# Designing a minibinder for an Mce-associated membrane protein

The starting design is an 81-residue minibinder with two helices joined by a long loop. Its target is an Mce-associated membrane protein from Allokutzneria, possibly a single domain of it. All structures and outcomes here are predictions from models, untested by experiment.

Target sequence: MFAVGVGLGVRELSARVETPVVPAVVLPETTSRNPSANQPGPDTVQLTQDAATHPHAEEIRELLQRHFSAINRGDYEVWKTTVVQARVQEMPQSKWRAEYESTQDGSIYVHRVDATAGGALRVMLSLVSVQDPSKAPPEMRAKCIRWRVVYPLVPENGNWKINHGLYNSARTARC

Starting binder: NDEDMTPEQRRERLAELDAEIDEIAKSWEQGDPNAKGKEADPEQSSVVLTEEEDAEQEAVLELIPRLWARRLRLVRLLAAQ

A model of the two together, with the target as the first chain:
């Protein structure tokens, strides 16, 4: 009787009780440490309580949301609005599309925002990236990668933009 | 215990928490400021964590919100004086 075992809503309706196909692999019964589904999780940017107290918290959340949504949708024009002009120049559309065409980013958490000299910010965040392994970094050719990164933000023409990351500032592990 | 502190003790504890949070943030910010991001130099990419390092960094991610909650409580206590 409880063969479904996963989270949802059989318990709700009986109109077609025969085979409720519920993607409950993300429910507590399935360990997320071994995500056999290779799913990145929700694509909404979430701030921890610490990050949410920052004076620019909502601006940062919106910037990052726009950035990751653009990647997930393959929207180069919107992605260009989120990064410094130097990064736009280094990533023409065809190169960008080749890098990101299989990428889906999710489980995006902003943990801390620090001010740096010159009015810049550093944003500590984590995310899960799912991609074709051939598009993953050479040091981790994996379908699913957990990232811990520091994004430098600088103002450009009155708007926050994501600058280049620092060398070796990103950390990765398999999902 | 925070409620039993004098204002001077609360300020001292707040400075200690700020230093601890800053040390954790520094362990996160490893990098050469002259290097480009991974897209600009694909041979200089990310640091792959061992299982042990990964577990340590997960523990750090859980620690930060607890330290901030303690910090916020001390700030509220100082403001109420």

From the binder's first helix, Trp28 rests on target Met124, Arg148 and Val150. In the loop, binder Val47 and Leu49 pair backbone to backbone with the target's Ala170–Thr172 stretch. From the second helix, binder Asp54 and Glu58 form salt bridges with target Arg146 and Arg148, while binder Trp68 meets target Asp50.

Each variant is built on the working design, the best so far, and its substitutions are carried forward only if it scores above that design.

## Gln30 to Asp, Gln57 to Glu

Q: What happens when the binder gains two acids, Gln30 to Asp in the loop and Gln57 to Glu in the second helix?

A: The variant scores about level with the working design. Glu57 keeps the packing on target Arg148 and adds salt bridges to it and to Arg171. Asp30, however, only grazes target Arg171, where glutamine packed, and the binder shifts. Complementary charges bring no net gain here.

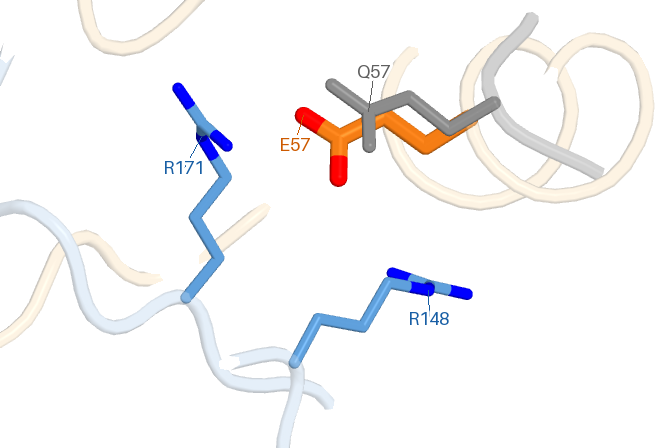
Gln57 to Glu beside target Arg148 and Arg171, with the old side chain gray, the new one orange and target residues blue. Here and below, any dashes link polar atoms that lie close in one sampled model; the description keeps to bonds found in a majority of the models.

## Lys38 to Tyr, Val47 to Phe

Q: How does the binder's loop take Lys38 to Tyr and Val47 to Phe?

A: Predicted stability is essentially unchanged. Neither residue at 38 holds a lasting contact. Phe47 packs on target Asn168 and Arg171 as valine did, preserves the backbone pairing and adds a hydrogen bond to Thr172. The binder moves, and its Trp28 leaves target Val150.

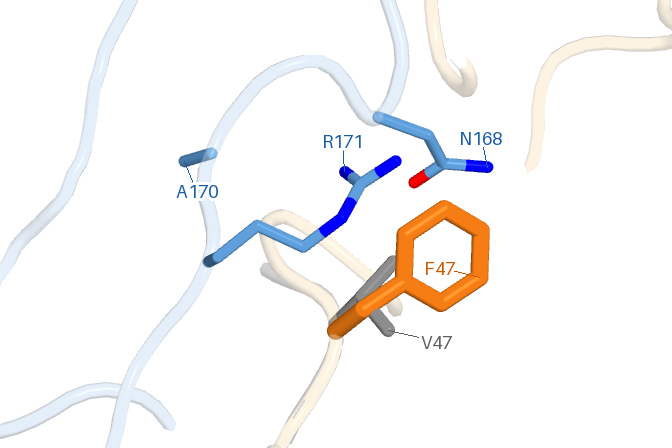
Val47 to Phe with target Asn168, Ala170 and Arg171.

## Ala35 to Gly

Q: What is the effect of Ala35 to Gly in the binder's loop?

A: The score hardly moves. Removing the methyl group ends the packing on target Tyr167, which therefore seems dispensable. In the shifted pose, binder Trp28 trades target Val150 for His111 and Leu125.

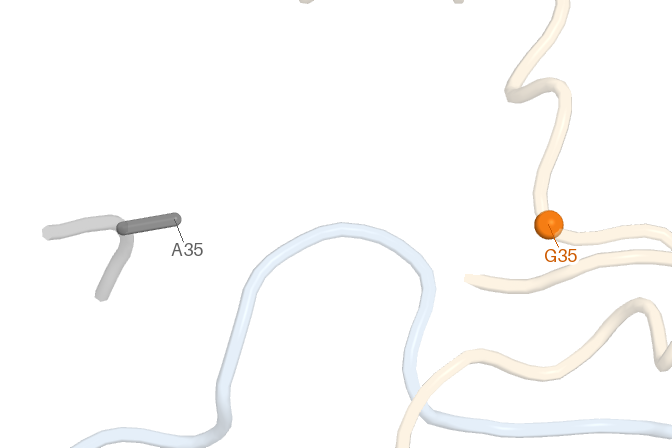
Ala35 to Gly, with no target residue near enough to draw.

## Gln30 to Asp

Q: How does the binder fare with Gln30 to Asp alone?

A: It is expected to bind about as well as before. A backbone hydrogen bond to target Arg171 replaces the packing on that residue. As the pose adjusts, the first helix gains contacts with target Met124 and His111, while binder Glu58 stops packing on target Arg148.

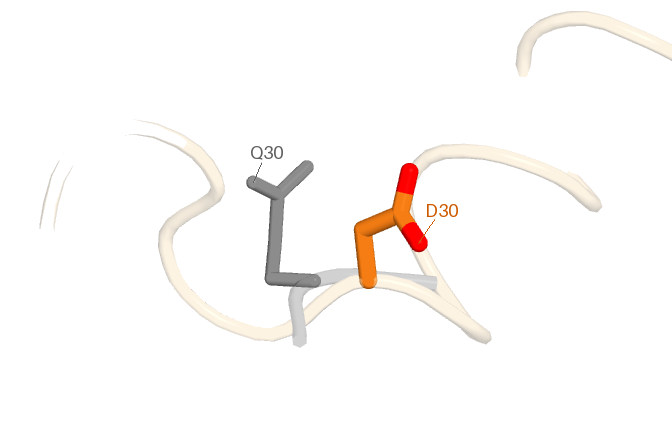
Gln30 to Asp, with no target residue within drawing range.

## Glu43 to Arg, Trp68 to Gln

Q: What follows from Glu43 to Arg in the binder's loop, together with Trp68 to Gln in its second helix?

A: This variant scores far above the working design and replaces it. Glu43 had no stable partner, whereas Arg43 forms a salt bridge with target Asp105 and lies against Trp147. Arginine suits such a site, offering a positive tip for the acid and a long, flat surface for the ring.

Trp68 packed on and hydrogen-bonded to target Asp50. The slimmer Gln68 keeps the packing and bonds instead to target Thr48 and the His111 backbone. The binder also resettles: its Lys38 and Ala40 pair with the backbone of target Tyr167 and Gly165, and its Asp41 forms a salt bridge with target Arg87. Since the substitutions come together, neither can claim the gain alone.

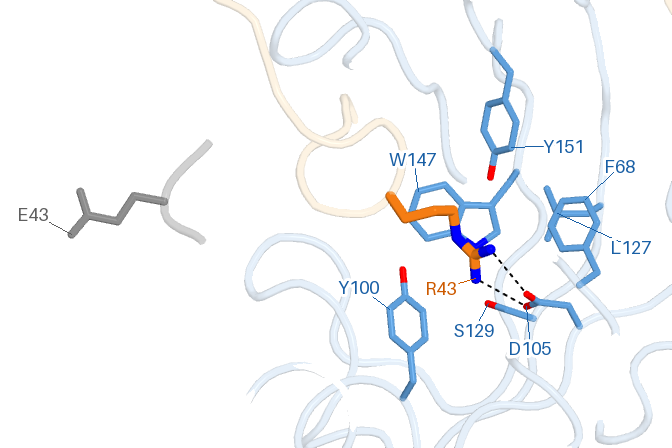
Glu43 to Arg among target residues including Tyr100, Asp105, Trp147 and Tyr151.

## Pro65 to Leu

Q: What does Pro65 to Leu do within the binder's second helix?

A: It is predicted to stabilize the complex, and it joins the working design. Proline made no lasting contact, and leucine merely brushes target Thr48 and His111. Elsewhere, binder Asp22 gains a salt bridge with target Arg112. Proline lacks the backbone NH that a helix uses for hydrogen bonding, so a more regular helix may explain more than the light new contacts do.

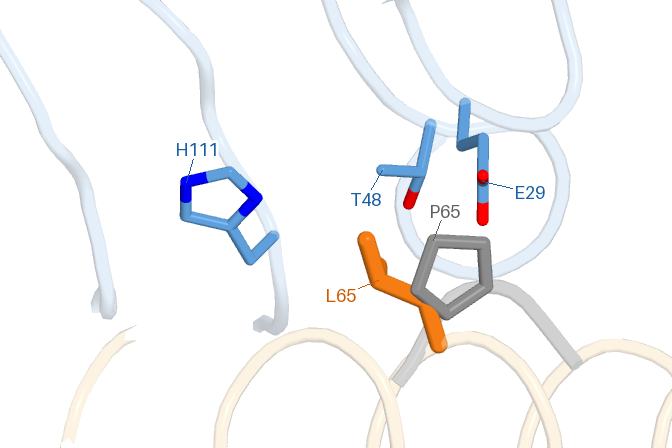
Pro65 to Leu near target Glu29, Thr48 and His111.

## Asp41 to Trp, Gln68 to Tyr

Q: How do two aromatics fare, Asp41 to Trp in the binder's loop and Gln68 to Tyr in its second helix?

A: The variant is expected to be a weaker binder and is dropped. Trp41 spreads over target Val83, Arg87 and Ile162 through His164, but gives up the salt bridge to Arg87. Tyr68 still packs on target Asp50, exchanging the bond to the His111 backbone for one to Arg112. The pose shifts, and binder Ile21 loses target Arg112. The added surface may not repay the lost polar pairings, though either substitution could be responsible.

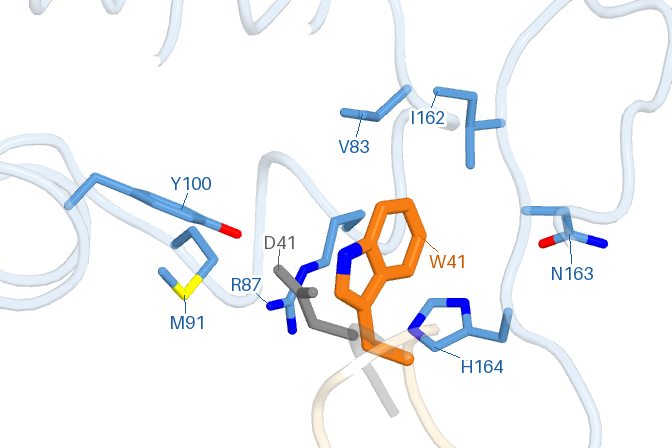
Asp41 to Trp with target residues including Val83, Arg87, Ile162 and His164.

## Glu39 to Leu, Gln57 to Ala

Q: What comes of Glu39 to Leu in the binder's loop and Gln57 to Ala in its second helix?

A: By the score, little separates this from the working design. Leu39 retains the contact with target His164 and also reaches Leu166. Ala57 packs on target Arg148 as glutamine did, suggesting that a long side chain is unnecessary there.

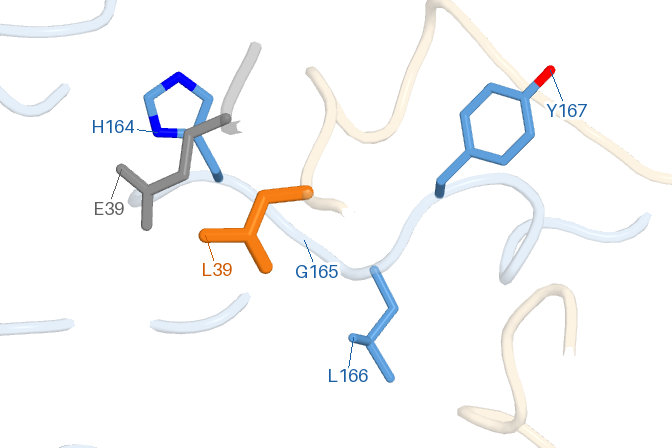
Glu39 to Leu beside target His164 through Tyr167.

## Gln44 to Val, Leu72 to Tyr

Q: Where do Gln44 to Val in the loop and Leu72 to Tyr in the second helix leave the binder?

A: Its expected affinity stays about the same. Valine cannot make glutamine's hydrogen bond to target Glu99 and only skims Pro137 and Glu139. The larger Tyr72 extends the packing on target Gln49 to Thr53. A loss and a gain may cancel, or both may be minor.

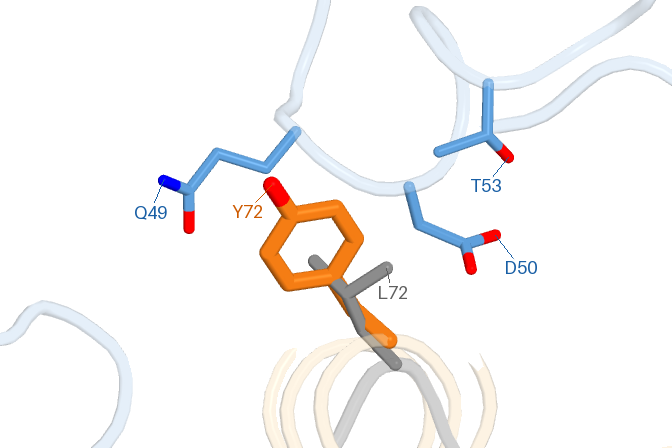
Leu72 to Tyr with target Gln49, Asp50 and Thr53.

## Ile21 to Val, Arg76 to Pro

Q: How do the binder's helices respond to Ile21 to Val in the first and Arg76 to Pro in the second?

A: The pair is predicted to destabilize the complex and is discarded. Val21 keeps isoleucine's contact with target Arg112 and adds Met124. Pro76 loses arginine's faint contacts with target Val22 and Gln49. Along the second helix, binder Gln57, Ile64 and Gln68 lose their respective contacts with target Arg148, Met124 and His111. Proline may be disturbing that helix, although its effect is not isolated.

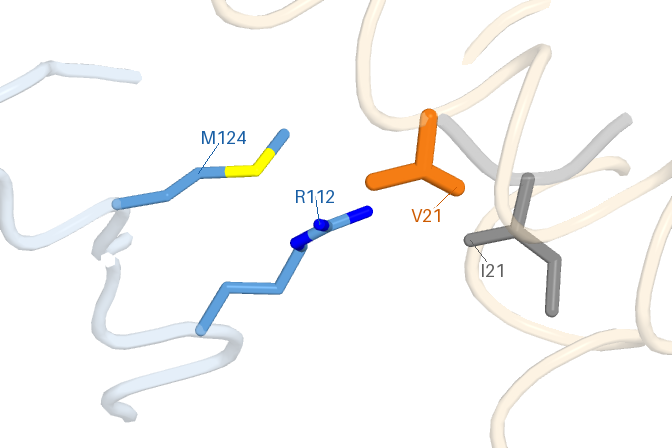
Ile21 to Val beside target Arg112 and Met124.

## Val60 to Glu, Ile64 to Met

Q: What results from Val60 to Glu and Ile64 to Met, one turn apart in the binder's second helix?

A: The variant is superior by the score, and both substitutions are kept. Position 60 has no regular target partner before or after, and Met64 packs on target Met124 as isoleucine did. Binder Ala25 and Trp28 gain packing on target Met124 and Leu125, respectively. These contacts explain little by themselves. Both new residues suit a helix better than their beta-branched predecessors, and flexible methionine may fit more easily, but their contributions cannot be separated.

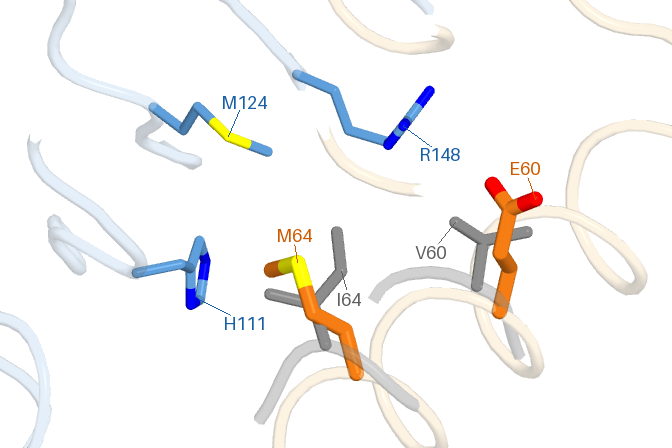
Ile64 to Met and Val60 to Glu, with target His111, Met124 and Arg148.

## Ala15 to Ile, Gln30 to Ser

Q: What about Ala15 to Ile in the binder's first helix, with Gln30 to Ser in its loop?

A: The result scores on a par with the working design. Position 15 remains without a steady contact. Ser30 preserves the hydrogen bond to target Arg171, which comes from the binder's backbone and so needs no particular side chain.

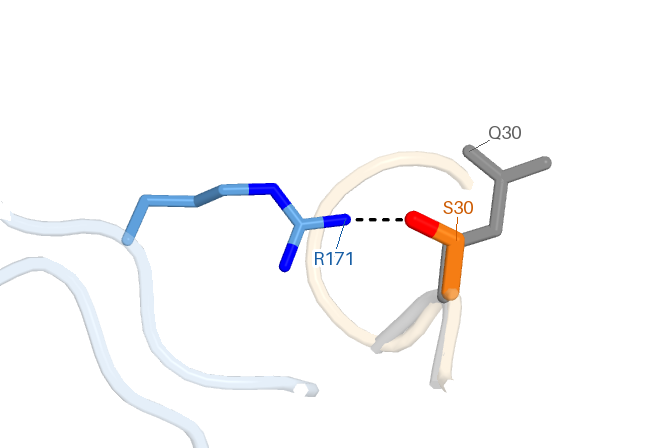
Gln30 to Ser beside target Arg171.

## Gln30 to Lys, Gln57 to Ala

Q: How does the binder handle Gln30 to Lys combined with Gln57 to Ala?

A: No real change in stability is predicted. Lys30 loses the backbone bond to target Arg171, while Ala57 packs on target Arg148, which glutamine only grazes in the working design. With acidic, neutral and basic residues all tolerated, position 30 appears permissive.

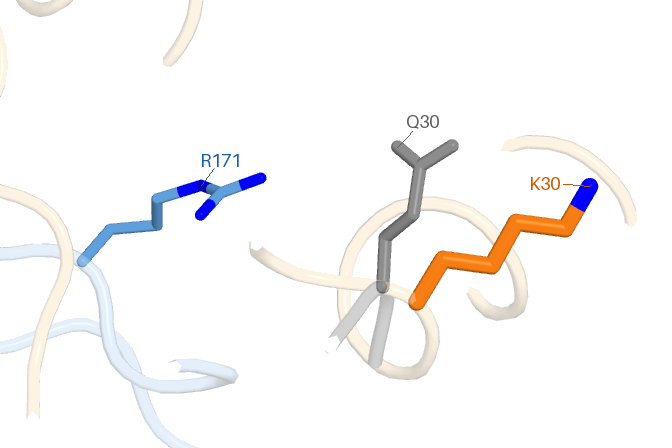
Gln30 to Lys with target Arg171.

## Ala40 to Val

Q: What does Ala40 to Val do in the binder's loop?

A: The score holds steady. Valine keeps both the backbone pairing with target Gly165 and the packing on Tyr167, and its extra methyl groups find no new partner.

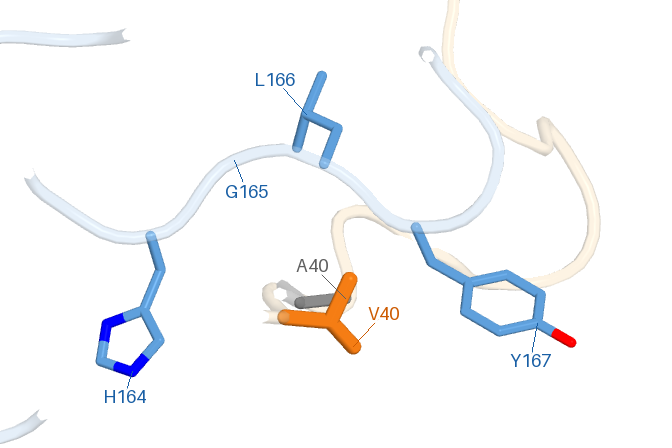
Ala40 to Val alongside target His164 through Tyr167.

## Ala35 to Tyr, Asp54 to Tyr

Q: What is the outcome of Ala35 to Tyr in the binder's loop and Asp54 to Tyr in its second helix?

A: This is expected to be a comparable binder. Tyr35 packs on target Tyr167, which alanine only brushed. Tyr54 stays against target Ala173 and swaps the salt bridge with Arg146 for packing, which a ring can provide against arginine's flat end. Binder Gln30 loses its bond to target Arg171.

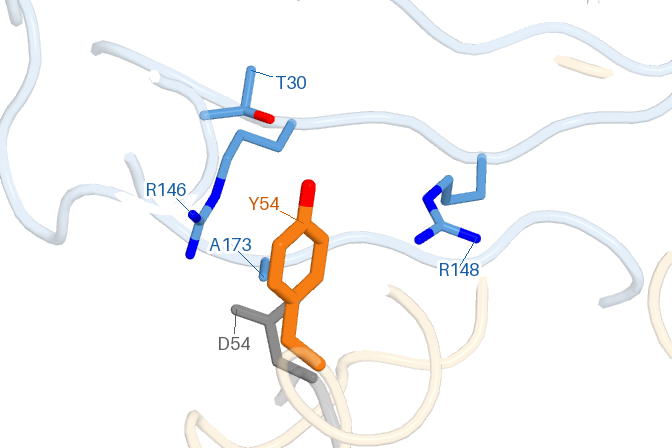
Asp54 to Tyr with target Thr30, Arg146, Arg148 and Ala173.

## Ile21 to Leu, Glu58 to Tyr

Q: How do Ile21 to Leu and Glu58 to Tyr, one in each binder helix, affect the complex?

A: The variant is neither superior nor inferior by the score. Leu21 meets target Arg112 through a backbone hydrogen bond in place of packing. Tyr58 gives up salt bridges to target Arg33 and Arg146, but packs on Pro28 and Arg146 and hydrogen-bonds to the latter, perhaps in compensation.

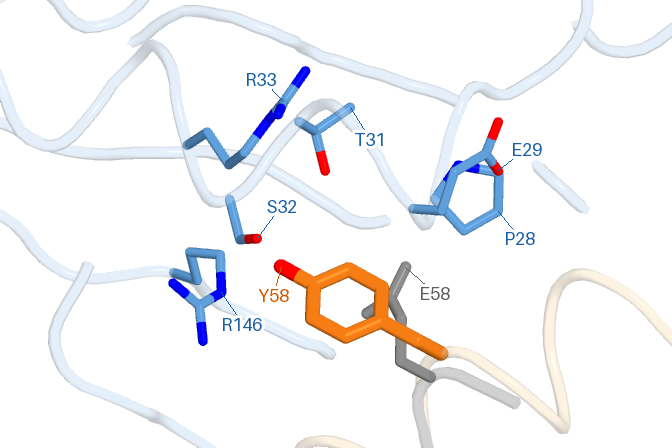
Glu58 to Tyr near target residues including Pro28, Arg33 and Arg146.

## Glu39 to Leu

Q: What does Glu39 to Leu do by itself in the binder's loop?

A: It scores much the same as the working design. Leucine again adds target Leu166 to the His164 contact, and binder Trp28 picks up target Val150, without evident benefit.

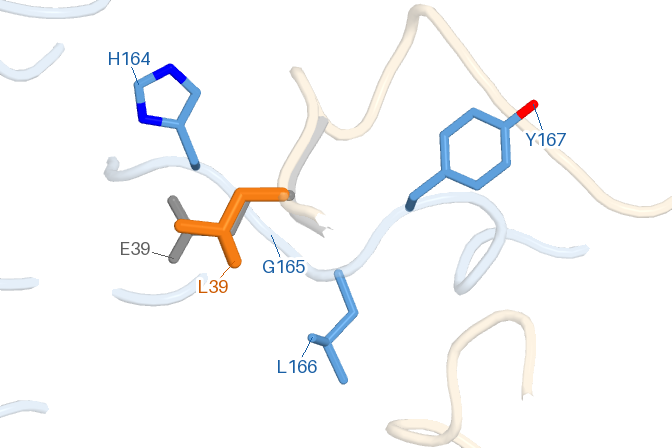
Glu39 to Leu next to target His164, Gly165, Leu166 and Tyr167.

## What the target wants

The best design carries Glu43 to Arg, Val60 to Glu, Ile64 to Met, Pro65 to Leu and Trp68 to Gln. It scores far above the start, and its interface is predicted with confidence.

Final binder: NDEDMTPEQRRERLAELDAEIDEIAKSWEQGDPNAKGKEADPRQSSVVLTEEEDAEQEAELELMLRLQARRLRLVRLLAAQ

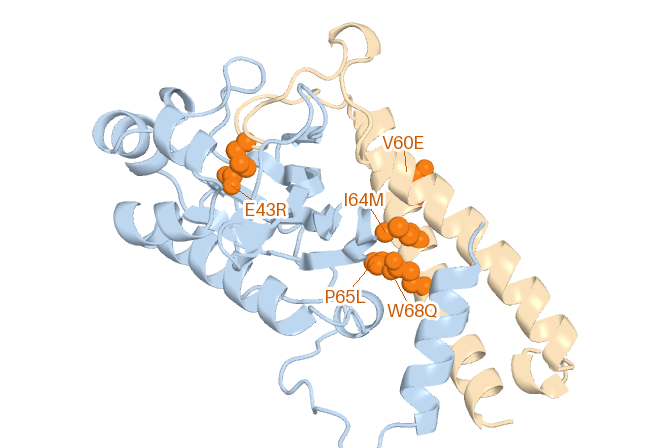
The final complex, with the target pale blue, the binder pale orange and side chains that differ from the start as orange spheres.

The predictions favor a binder loop that pairs its backbone with target Gly165, Tyr167, Ala170 and Thr172, and carries matching charges: Arg43 for target Asp105 and Trp147, and Asp41 for target Arg87. They favor a compact polar Gln68 near target Asp50 and His111, and helix-friendly residues at 60, 64 and 65. Of these choices, only Leu65 is shown to help on its own.

Binder Trp28 and Met64 supply hydrophobic packing around target Met124, and binder Glu29 pairs with target Arg122, though positions 28 and 29 are never varied. Facing target Arg146, binder positions 54 and 58 each accept an acid or a tyrosine. Positions 30, 35, 39 and 57 tolerate change with no predicted gain.

The predictions argue against proline within the second helix and against the combination of large aromatics at 41 and 68. Extra contacts alone do not reliably make a design score better.